Target, the bacterial UPF0102 protein Daro_0503: MQVKANDTTTARGREAEDRAARHLERGGLRVVERNFRIRGGEIDLICRDGKGLVFVEVRQRSRSDFGGAGASITAGKRRRIVLAAQHYLLGKPDCDCRFDCVLIDGEQLEWIKHAFSADD

Starting nanobody, numbered sequentially along the chain: QVQLQESGGGLVQPGGSLRLSCAASGRTSGIVNMSWFRQAPGKEREFVAVAFKILNGTFYADSVQGRFTVSRDDAKNTVYLQMNSLKPEDTAVYYCAILVSESPNRYRNYWGQGTQVTVSA

Backbone model:
């Protein structure tokens, strides 16, 4: 009897996040936090790029995405990410920051730098 | 290029109230949140409360939730902290901080000089 089916989505999300993290680190970033959450916002990965911070959304395309979800992140989701980033920055040293996206489509992975700005 | 001035600190008995104010002046465009931190002697500075411009969101440290209320007056670039039901453990120097978006890809925190709050019998 298959009793563990409800854990499959969490395991796939963690696997996608791990793939994204490894790819970002090969690209020179250092992952410093995962799954940062506050009331009203969340960030999948927070990375250092030298002195700067990179807030990363990890998206996984499903088979039902006929038009390809691509890097498009809804305005509502962008606001949630920006809120969480601004909370993360409380009390921290000055730094540059950007918002990236890692899109996973089956075995393909695309790292989109500057996927959006806080003012989008 | 931003100056912060805290006021409202003082000596108060346990159970009492104080209201702190912090006015920002100078190049205040781009303020995205205004916050309060505190530092007790021998301890690291800790977060107390923040008021975001977005959604008028407010967040509090667990130790002050329900007792403190943060608010802001954007026309005056001023943040307030109403502190009720004060306890001796609230004794600290209270610092105002603002987070400023200097560009879409750069944030900077600015800090005030602090105001002393002392809660003792």
């Amino acid at each position: 009897m298959q009793v563990k089916a409800n854990d499959t989505t969490t395991a796939r999300g963690r696997e996608a996040e791990d793939r994204a993290a490894r790819h970002l680190e090969r690209g020179g970033l250092r992952v410093v936090e995962r799954n940062f959450r506050i009331r009203g916002g969340e960030i999948d990965l927070i990375c250092r790029d030298g002195k700067g911070l990179v807030f990363v959304e990890v998206r996984q395309r499903s088979r039902s995405d006929f038009g390809g979800a691509g890097a498009s992140i809804t305005a509502g989701k962008r606001r949630r990410i920006v809120l969480a980033a601004q909370h993360y920055l409380l009390g921290k040293p000055d730094c540059d920051c950007r918002f990236d996206c890692v899109l996973i489509d089956g075995e393909q992975l695309e790292w989109i730098k500057h996927a959006f700005s806080a003012d989008d | 290029q931003v100056q912060l001035q805290e006021s409202g600190g003082g000596l108060v008995q346990p159970g009492g109230s104080l209201r702190l104010s912090c006015a920002a002046s100078g190049r205040t465009s781009g303020i995205v949140n205004m916050s309060w931190f505190r530092q007790a002697p021998g301890k690291e500075r800790e977060f107390v409360a923040v008021a975001f411009k977005i959604l008028n969101g407010t967040f509090y440290a667990d130790s002050v939730q329900g007792r403190f209320t943060v608010s802001r007056d954007d026309a005056k670039n001023t943040v307030y902290l109403q502190m009720n039901s004060l306890k001796p453990e609230d004794t600290a120097v209270y610092y105002c901080a603002i987070l400023v978006s200097e560009s879409p890809n750069r944030y900077r925190n600015y800090w005030g000089q602090g105001t002393q709050v002392t809660v003792s019998a």

Nothing here was measured; all structures and effects on binding are predictions.

## Trial 1: T58L + R108S

The binder's T58, in CDR2, made a backbone hydrogen bond to target R39, and R108, in CDR3, formed a salt bridge with target D94. When T58L + R108S was modeled, the complex was stabilized, and this became the running best.

L58 kept the backbone bond, while S108 hydrogen-bonded to D94. The binder's R106 also settled against D94, and its N109 bonded to the backbone of target G91. A short polar side chain may let the loop sit closer, though either mutation could explain the gain.

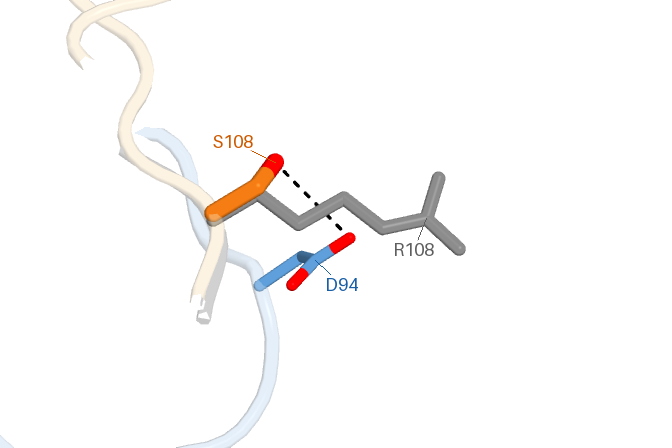
R108S beside target D94, with the old side chain gray, the new one orange and target residues blue. Each close-up shows one of several predicted models, with close polar atoms joined by dashes; the discussion ignores those that don't recur across predictions.

## Trial 2: L99D + R106P

In CDR3, L99 packed against target Q86 and L89, while R106 touched target D94 and C95 and paired with D96. Scoring L99D + R106P suggested far poorer binding.

No reliable pose emerged, so the reasons are guesses. Aspartate would put a charge into a greasy contact, and proline could distort the loop where it runs along a target strand.

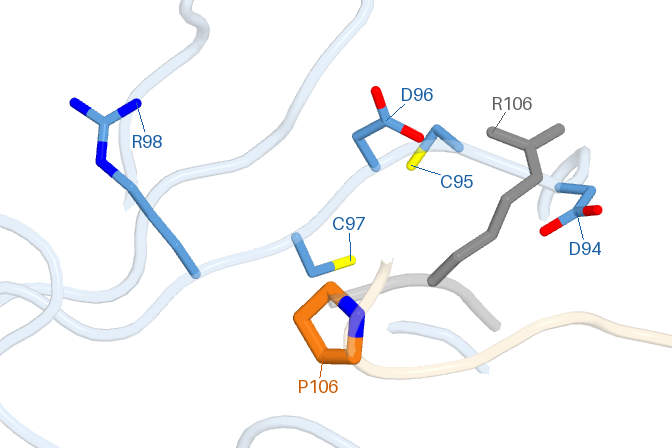
R106P with target residues D94 through R98.

## Trial 3: L55F + G57A

In CDR2, L55 only grazed target R79, and G57 had no lasting contact. Given L55F + G57A, predicted binding rose, and both mutations were carried forward.

F55 lay against R79, R80 and L83 on the target helix. A57 and the binder's F59 also reached L83, and its I54 packed against target V82. Together, the ring and methyl group probably covered more of the helix's nonpolar surface, which includes the arginine stems.

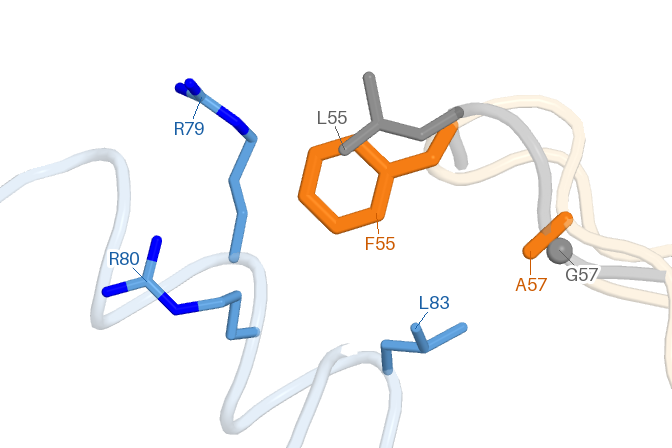
L55F + G57A with target R79, R80 and L83.

## Trial 4: S35W + V50M + S108R

S35 in CDR1 brushed target L90, V50 in CDR2 packed against it, and S108 hydrogen-bonded to target D94. The computed binding outlook for S35W + V50M + S108R was strongly negative.

W35 reached target L90 and G91, M50 touched H87 and L90, and R108 restored the salt bridge. However, the binder's framework residues F37 and F47 lost L90. The added bulk likely pushed that leucine out of its seat.

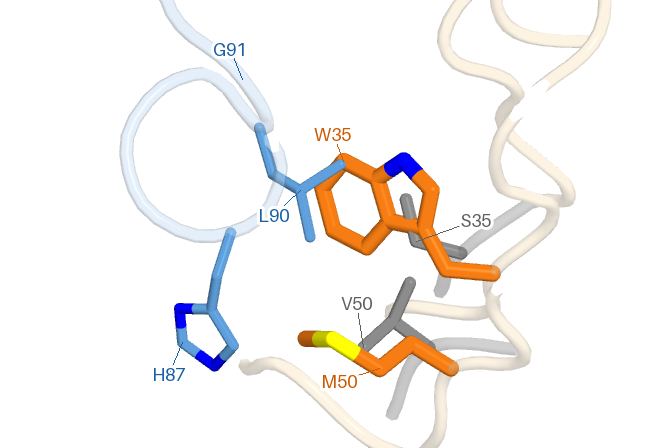
V50M + S35W with target H87, L90 and G91.

## Trial 5: N33W + V50Y

N33 in CDR1 lightly touched target Q86 and L90, and V50 sat against L90. The N33W + V50Y variant was predicted to bind far less strongly than the running best.

The complex had no dependable pose. Two large aromatics were probably more than the space around L90 could hold.

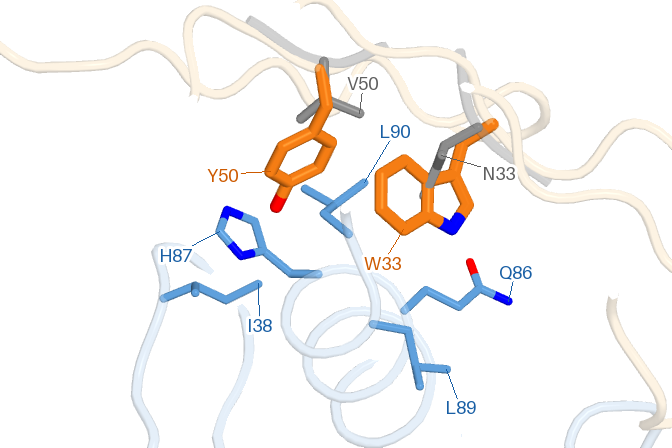
N33W + V50Y laid onto the earlier design's pose, with target I38, Q86, H87, L89 and L90.

## Trial 6: L99V + Y107F

The binder's L99 touched target Q86 and L89. Its CDR3 neighbor Y107 packed against Q86, L89 and C97, hydrogen-bonded to Q86, and paired backbones with C95. With L99V + Y107F, expected binding deteriorated relative to the running best.

V99 made no consistent contact, and F107 kept only the packing against L89 and C97. Valine seemed too short to reach the helix, while phenylalanine lacks a hydroxyl to offer Q86.

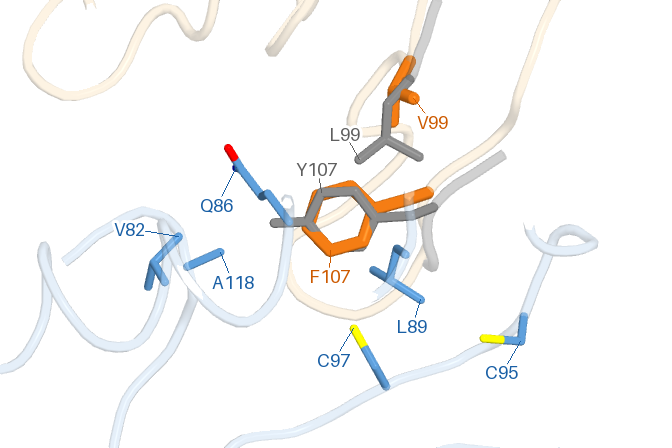
Y107F + L99V with target Q86, L89, C95 and C97.

## Trial 7: F52L + A57F

In CDR2, F52 spanned target L83, Q86 and H87, and A57 touched L83. When F52L + A57F was modeled, the complex was greatly destabilized.

Both new side chains contacted only L83, although the binder's N33 picked up target Q86 and L90. A flat ring at 52 may be needed to cover Q86 and H87, and the ring at 57 did not replace it.

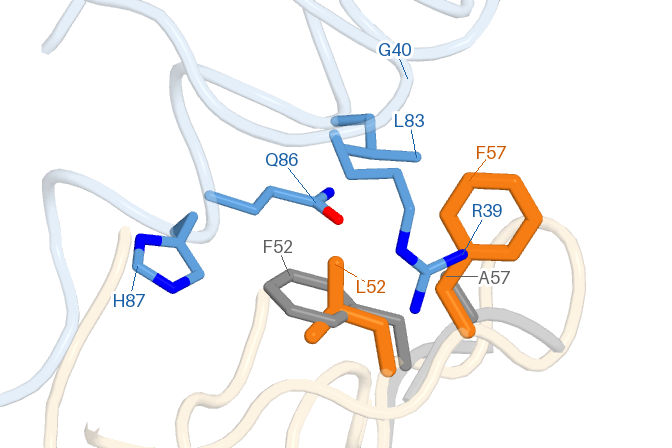
F52L + A57F with target L83, Q86 and H87.

## Trial 8: N33I + N109Y

N33 skimmed target Q86 and L90. N109, in CDR3, hydrogen-bonded to the target backbone at L89 and K92, where the helix ends in a loop. Scoring N33I + N109Y suggested much poorer binding.

I33 packed against Q86 and L90, and Y109 against L89 and L90. Both asparagine bonds gave way to one with the backbone of target G91, and the binder's S108 lost its bond to D94. Extra packing apparently could not replace a compact amide that fits this turn.

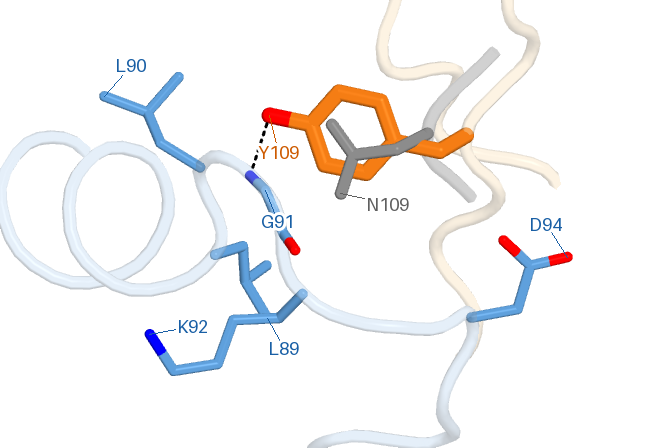
N109Y with target L89, L90, G91, K92 and D94.

## Trial 9: V32N + L58W + R106Y

V32 in CDR1 packed against target Q86, L58 held the backbone bond to target R39, and R106 paired with target D96. Given V32N + L58W + R106Y, predicted binding dropped sharply.

N32 hardly reached Q86, and the binder's Y107 lost its hydrogen bond there. W58 kept the backbone bond, while Y106 lay along D94 to D96 without a salt bridge. Looser contact with Q86 and the lost positive charge were both plausible causes.

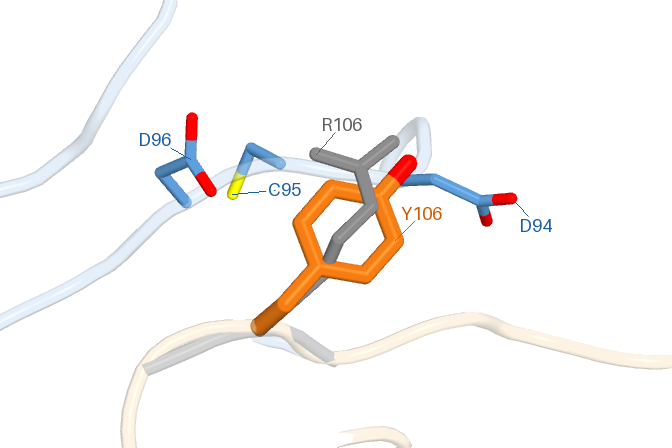
R106Y with target D94, C95 and D96.

## Trial 10: F59V + L99I + N109D

F59 in CDR2 touched target I38, R39, L83 and H87. L99 packed against target Q86 and L89, and N109 bonded to the backbone just past the helix. The modeled binding outlook for F59V + L99I + N109D was very unfavorable.

Without a trustworthy pose, the cause stayed open. Isoleucine branches differently from leucine, and aspartate cannot donate side-chain hydrogen bonds to backbone carbonyls, so either might have spoiled the fit.

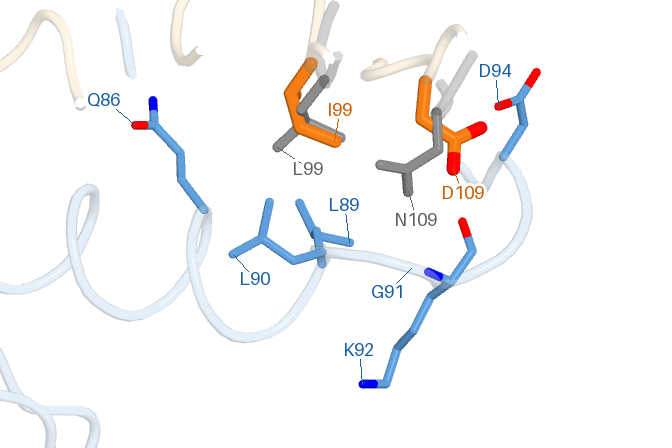
N109D + L99I with target Q86, L89, G91, K92 and D94.

## Trial 11: N33A + F52H + N105R

N33 was barely in contact with target Q86 and L90, F52 covered target L83, Q86 and H87, and N105 in CDR3 paired backbones with target C97. The N33A + F52H + N105R variant was predicted to bind more strongly, and it became the running best.

H52 kept the ring's packing and added a hydrogen bond to H87. R105 kept the backbone pairing and reached target H114. A33 just grazed L90, which the binder's L99 now contacted and its F47 lost. A polar ring plausibly suited this partly polar helix face, but no mutation was tested alone.

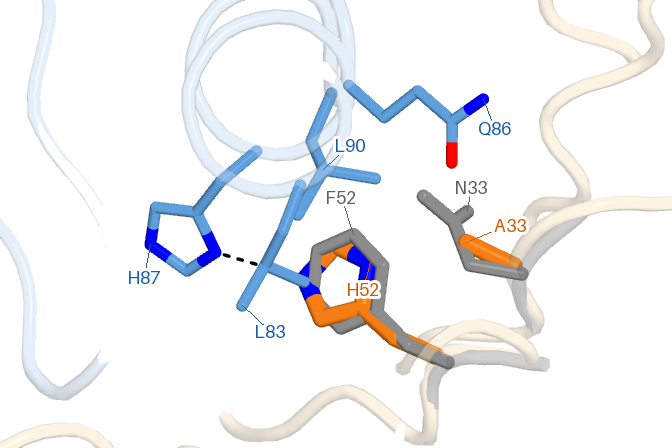
F52H + N33A with target L83, Q86, H87 and L90.

## Trial 12: Y107F + N109D

Y107 hydrogen-bonded to target Q86, and N109 to the target backbone at L89, G91 and K92. With Y107F + N109D, computed binding worsened relative to the running best.

F107 retained its packing and backbone pairing but lost the Q86 bond, and D109 lost the L89 bond. With shapes so similar, the missing hydrogen-bond donors were the likely cause.

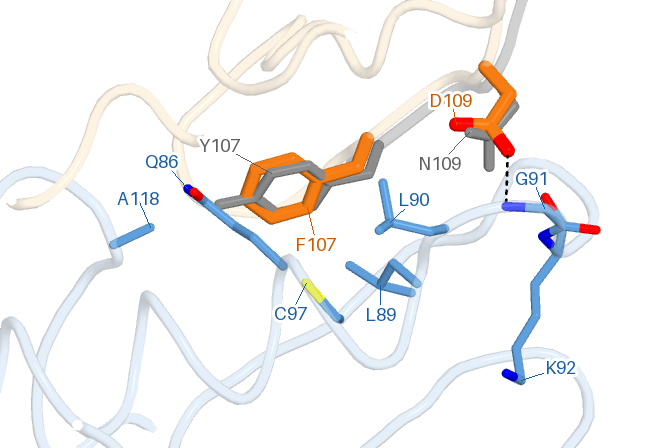
Y107F + N109D with target Q86, L89, G91, K92 and C97.

## Trial 13: F55Y + R106K

F55 rested on target R79, R80 and L83, and R106 formed the salt bridge with target D96. When F55Y + R106K was modeled, the complex was essentially unaffected, so the running best stayed.

Y55 still covered R79 and L83, while K106 only brushed target C95 and D96. The salt bridge itself seemed dispensable, perhaps because lysine still placed a positive charge near this acidic patch.

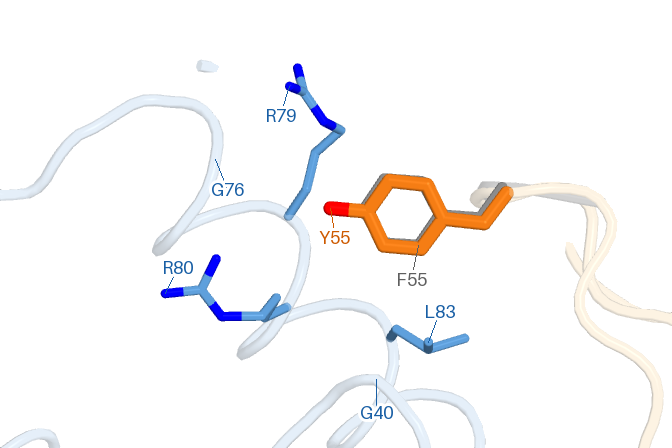
F55Y with target R79, R80 and L83.

## Trial 14: F59T + R105Y

F59 contacted target I38, R39 and H87. R105 paired backbones with target C97 and touched H114. Scoring F59T + R105Y suggested roughly unchanged binding, and neither mutation was kept.

T59 touched only H87, which the binder's F47 now also reached. Y105 preserved the backbone pairing and lay against target S117. Both positions appeared tolerant, unless a gain at one masked a loss at the other.

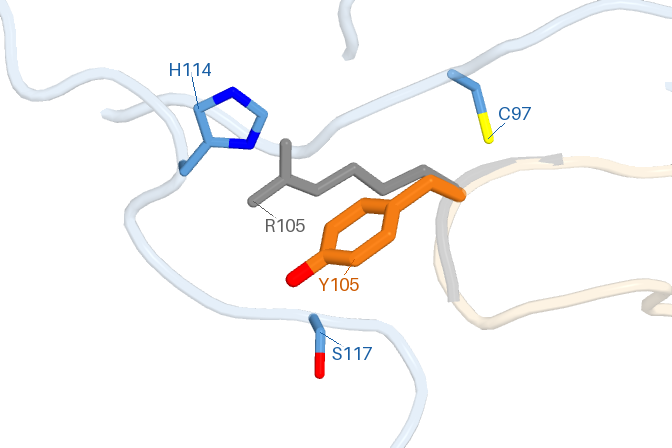
R105Y with target C97, H114 and S117.

## Trial 15: F59K + L99S

F59 lay against target I38, R39 and H87, and L99 against target Q86, L89 and L90. Given F59K + L99S, expected binding fell steeply.

K59 touched H87 and bonded to the backbone of R39. S99 barely reached L90, and the binder's Y107, S108 and N109 each lost a contact. Since threonine had been tolerated at 59, the likelier cause was losing the leucine that braced CDR3, though lysine near R39 could also have hurt.

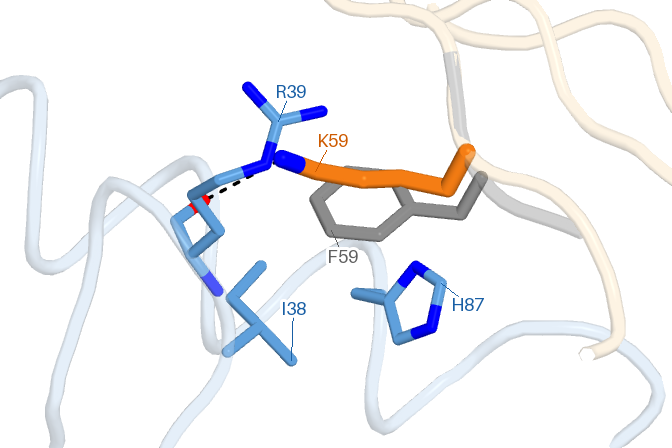
F59K with target I38, R39 and H87.

## Trial 16: V50Y + R106D

V50 packed against target L90, and R106 paired with target D96. The predicted binding outlook for V50Y + R106D was decidedly negative.

Y50 packed against target H87 and L90 and hydrogen-bonded to H87, while the binder's H52 lost its hold on that residue. D106 sat close to the like-charged D96. Crowding and repulsion probably both contributed.

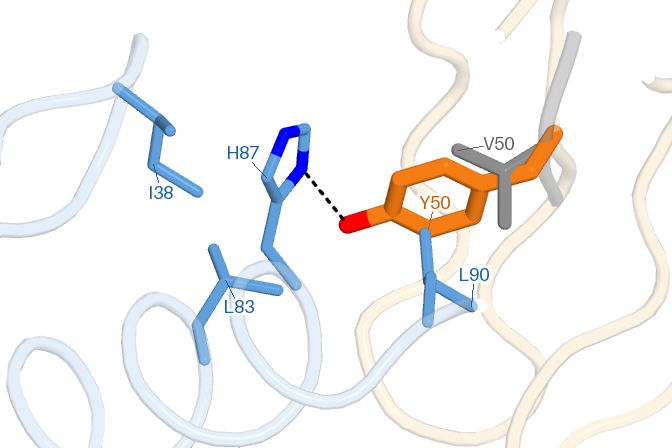
V50Y with target I38, L83, H87 and L90.

## What this target wants

The overall best came from trial 11 and carried N33A + F52H + L55F + G57A + T58L + N105R + R108S. It had a confidently modeled interface and was predicted to bind far better than the starting nanobody.

Final sequence: QVQLQESGGGLVQPGGSLRLSCAASGRTSGIVAMSWFRQAPGKEREFVAVAHKIFNALFYADSVQGRFTVSRDDAKNTVYLQMNSLKPEDTAVYYCAILVSESPRRYSNYWGQGTQVTVSA

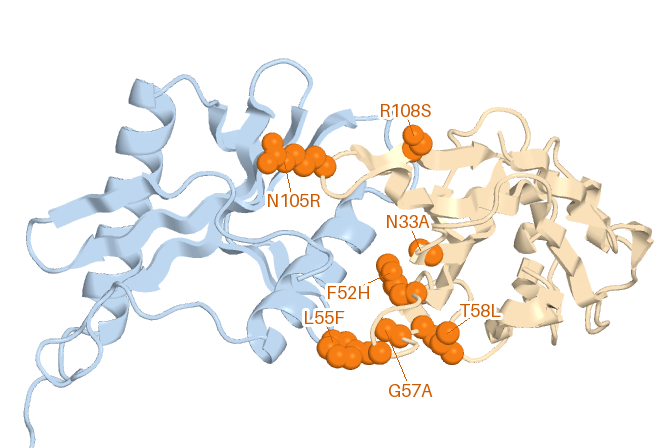
The final complex, with the target pale blue, the binder pale orange and side chains that differ from the start as orange spheres.

Mutations always came in groups, so preferences at single positions remain inferences. Along the target helix from R79 to L90, the predictions favor an aromatic at binder position 55, alanine at 57, and a ring at 52, ideally one that can hydrogen-bond to H87. They also favor keeping V32 and L99 against Q86; every variant that replaced L99 fared worse. Target L90 appears to need room, so binder positions 33, 35 and 50 are best kept small.

In CDR3, the predictions favor backbone pairing from binder positions 105 and 107 to target C97 and C95, with Y107 bonding to Q86 and N109 to the backbone at the helix end. Beside target D94 and D96, they favor a positive residue at 106 and serine at 108. Positions 59 and 105 seem to allow some variety. The main things to avoid are bulk around L90, a negative charge beside D96, and losing the hydrogen-bond donors at 107 and 109.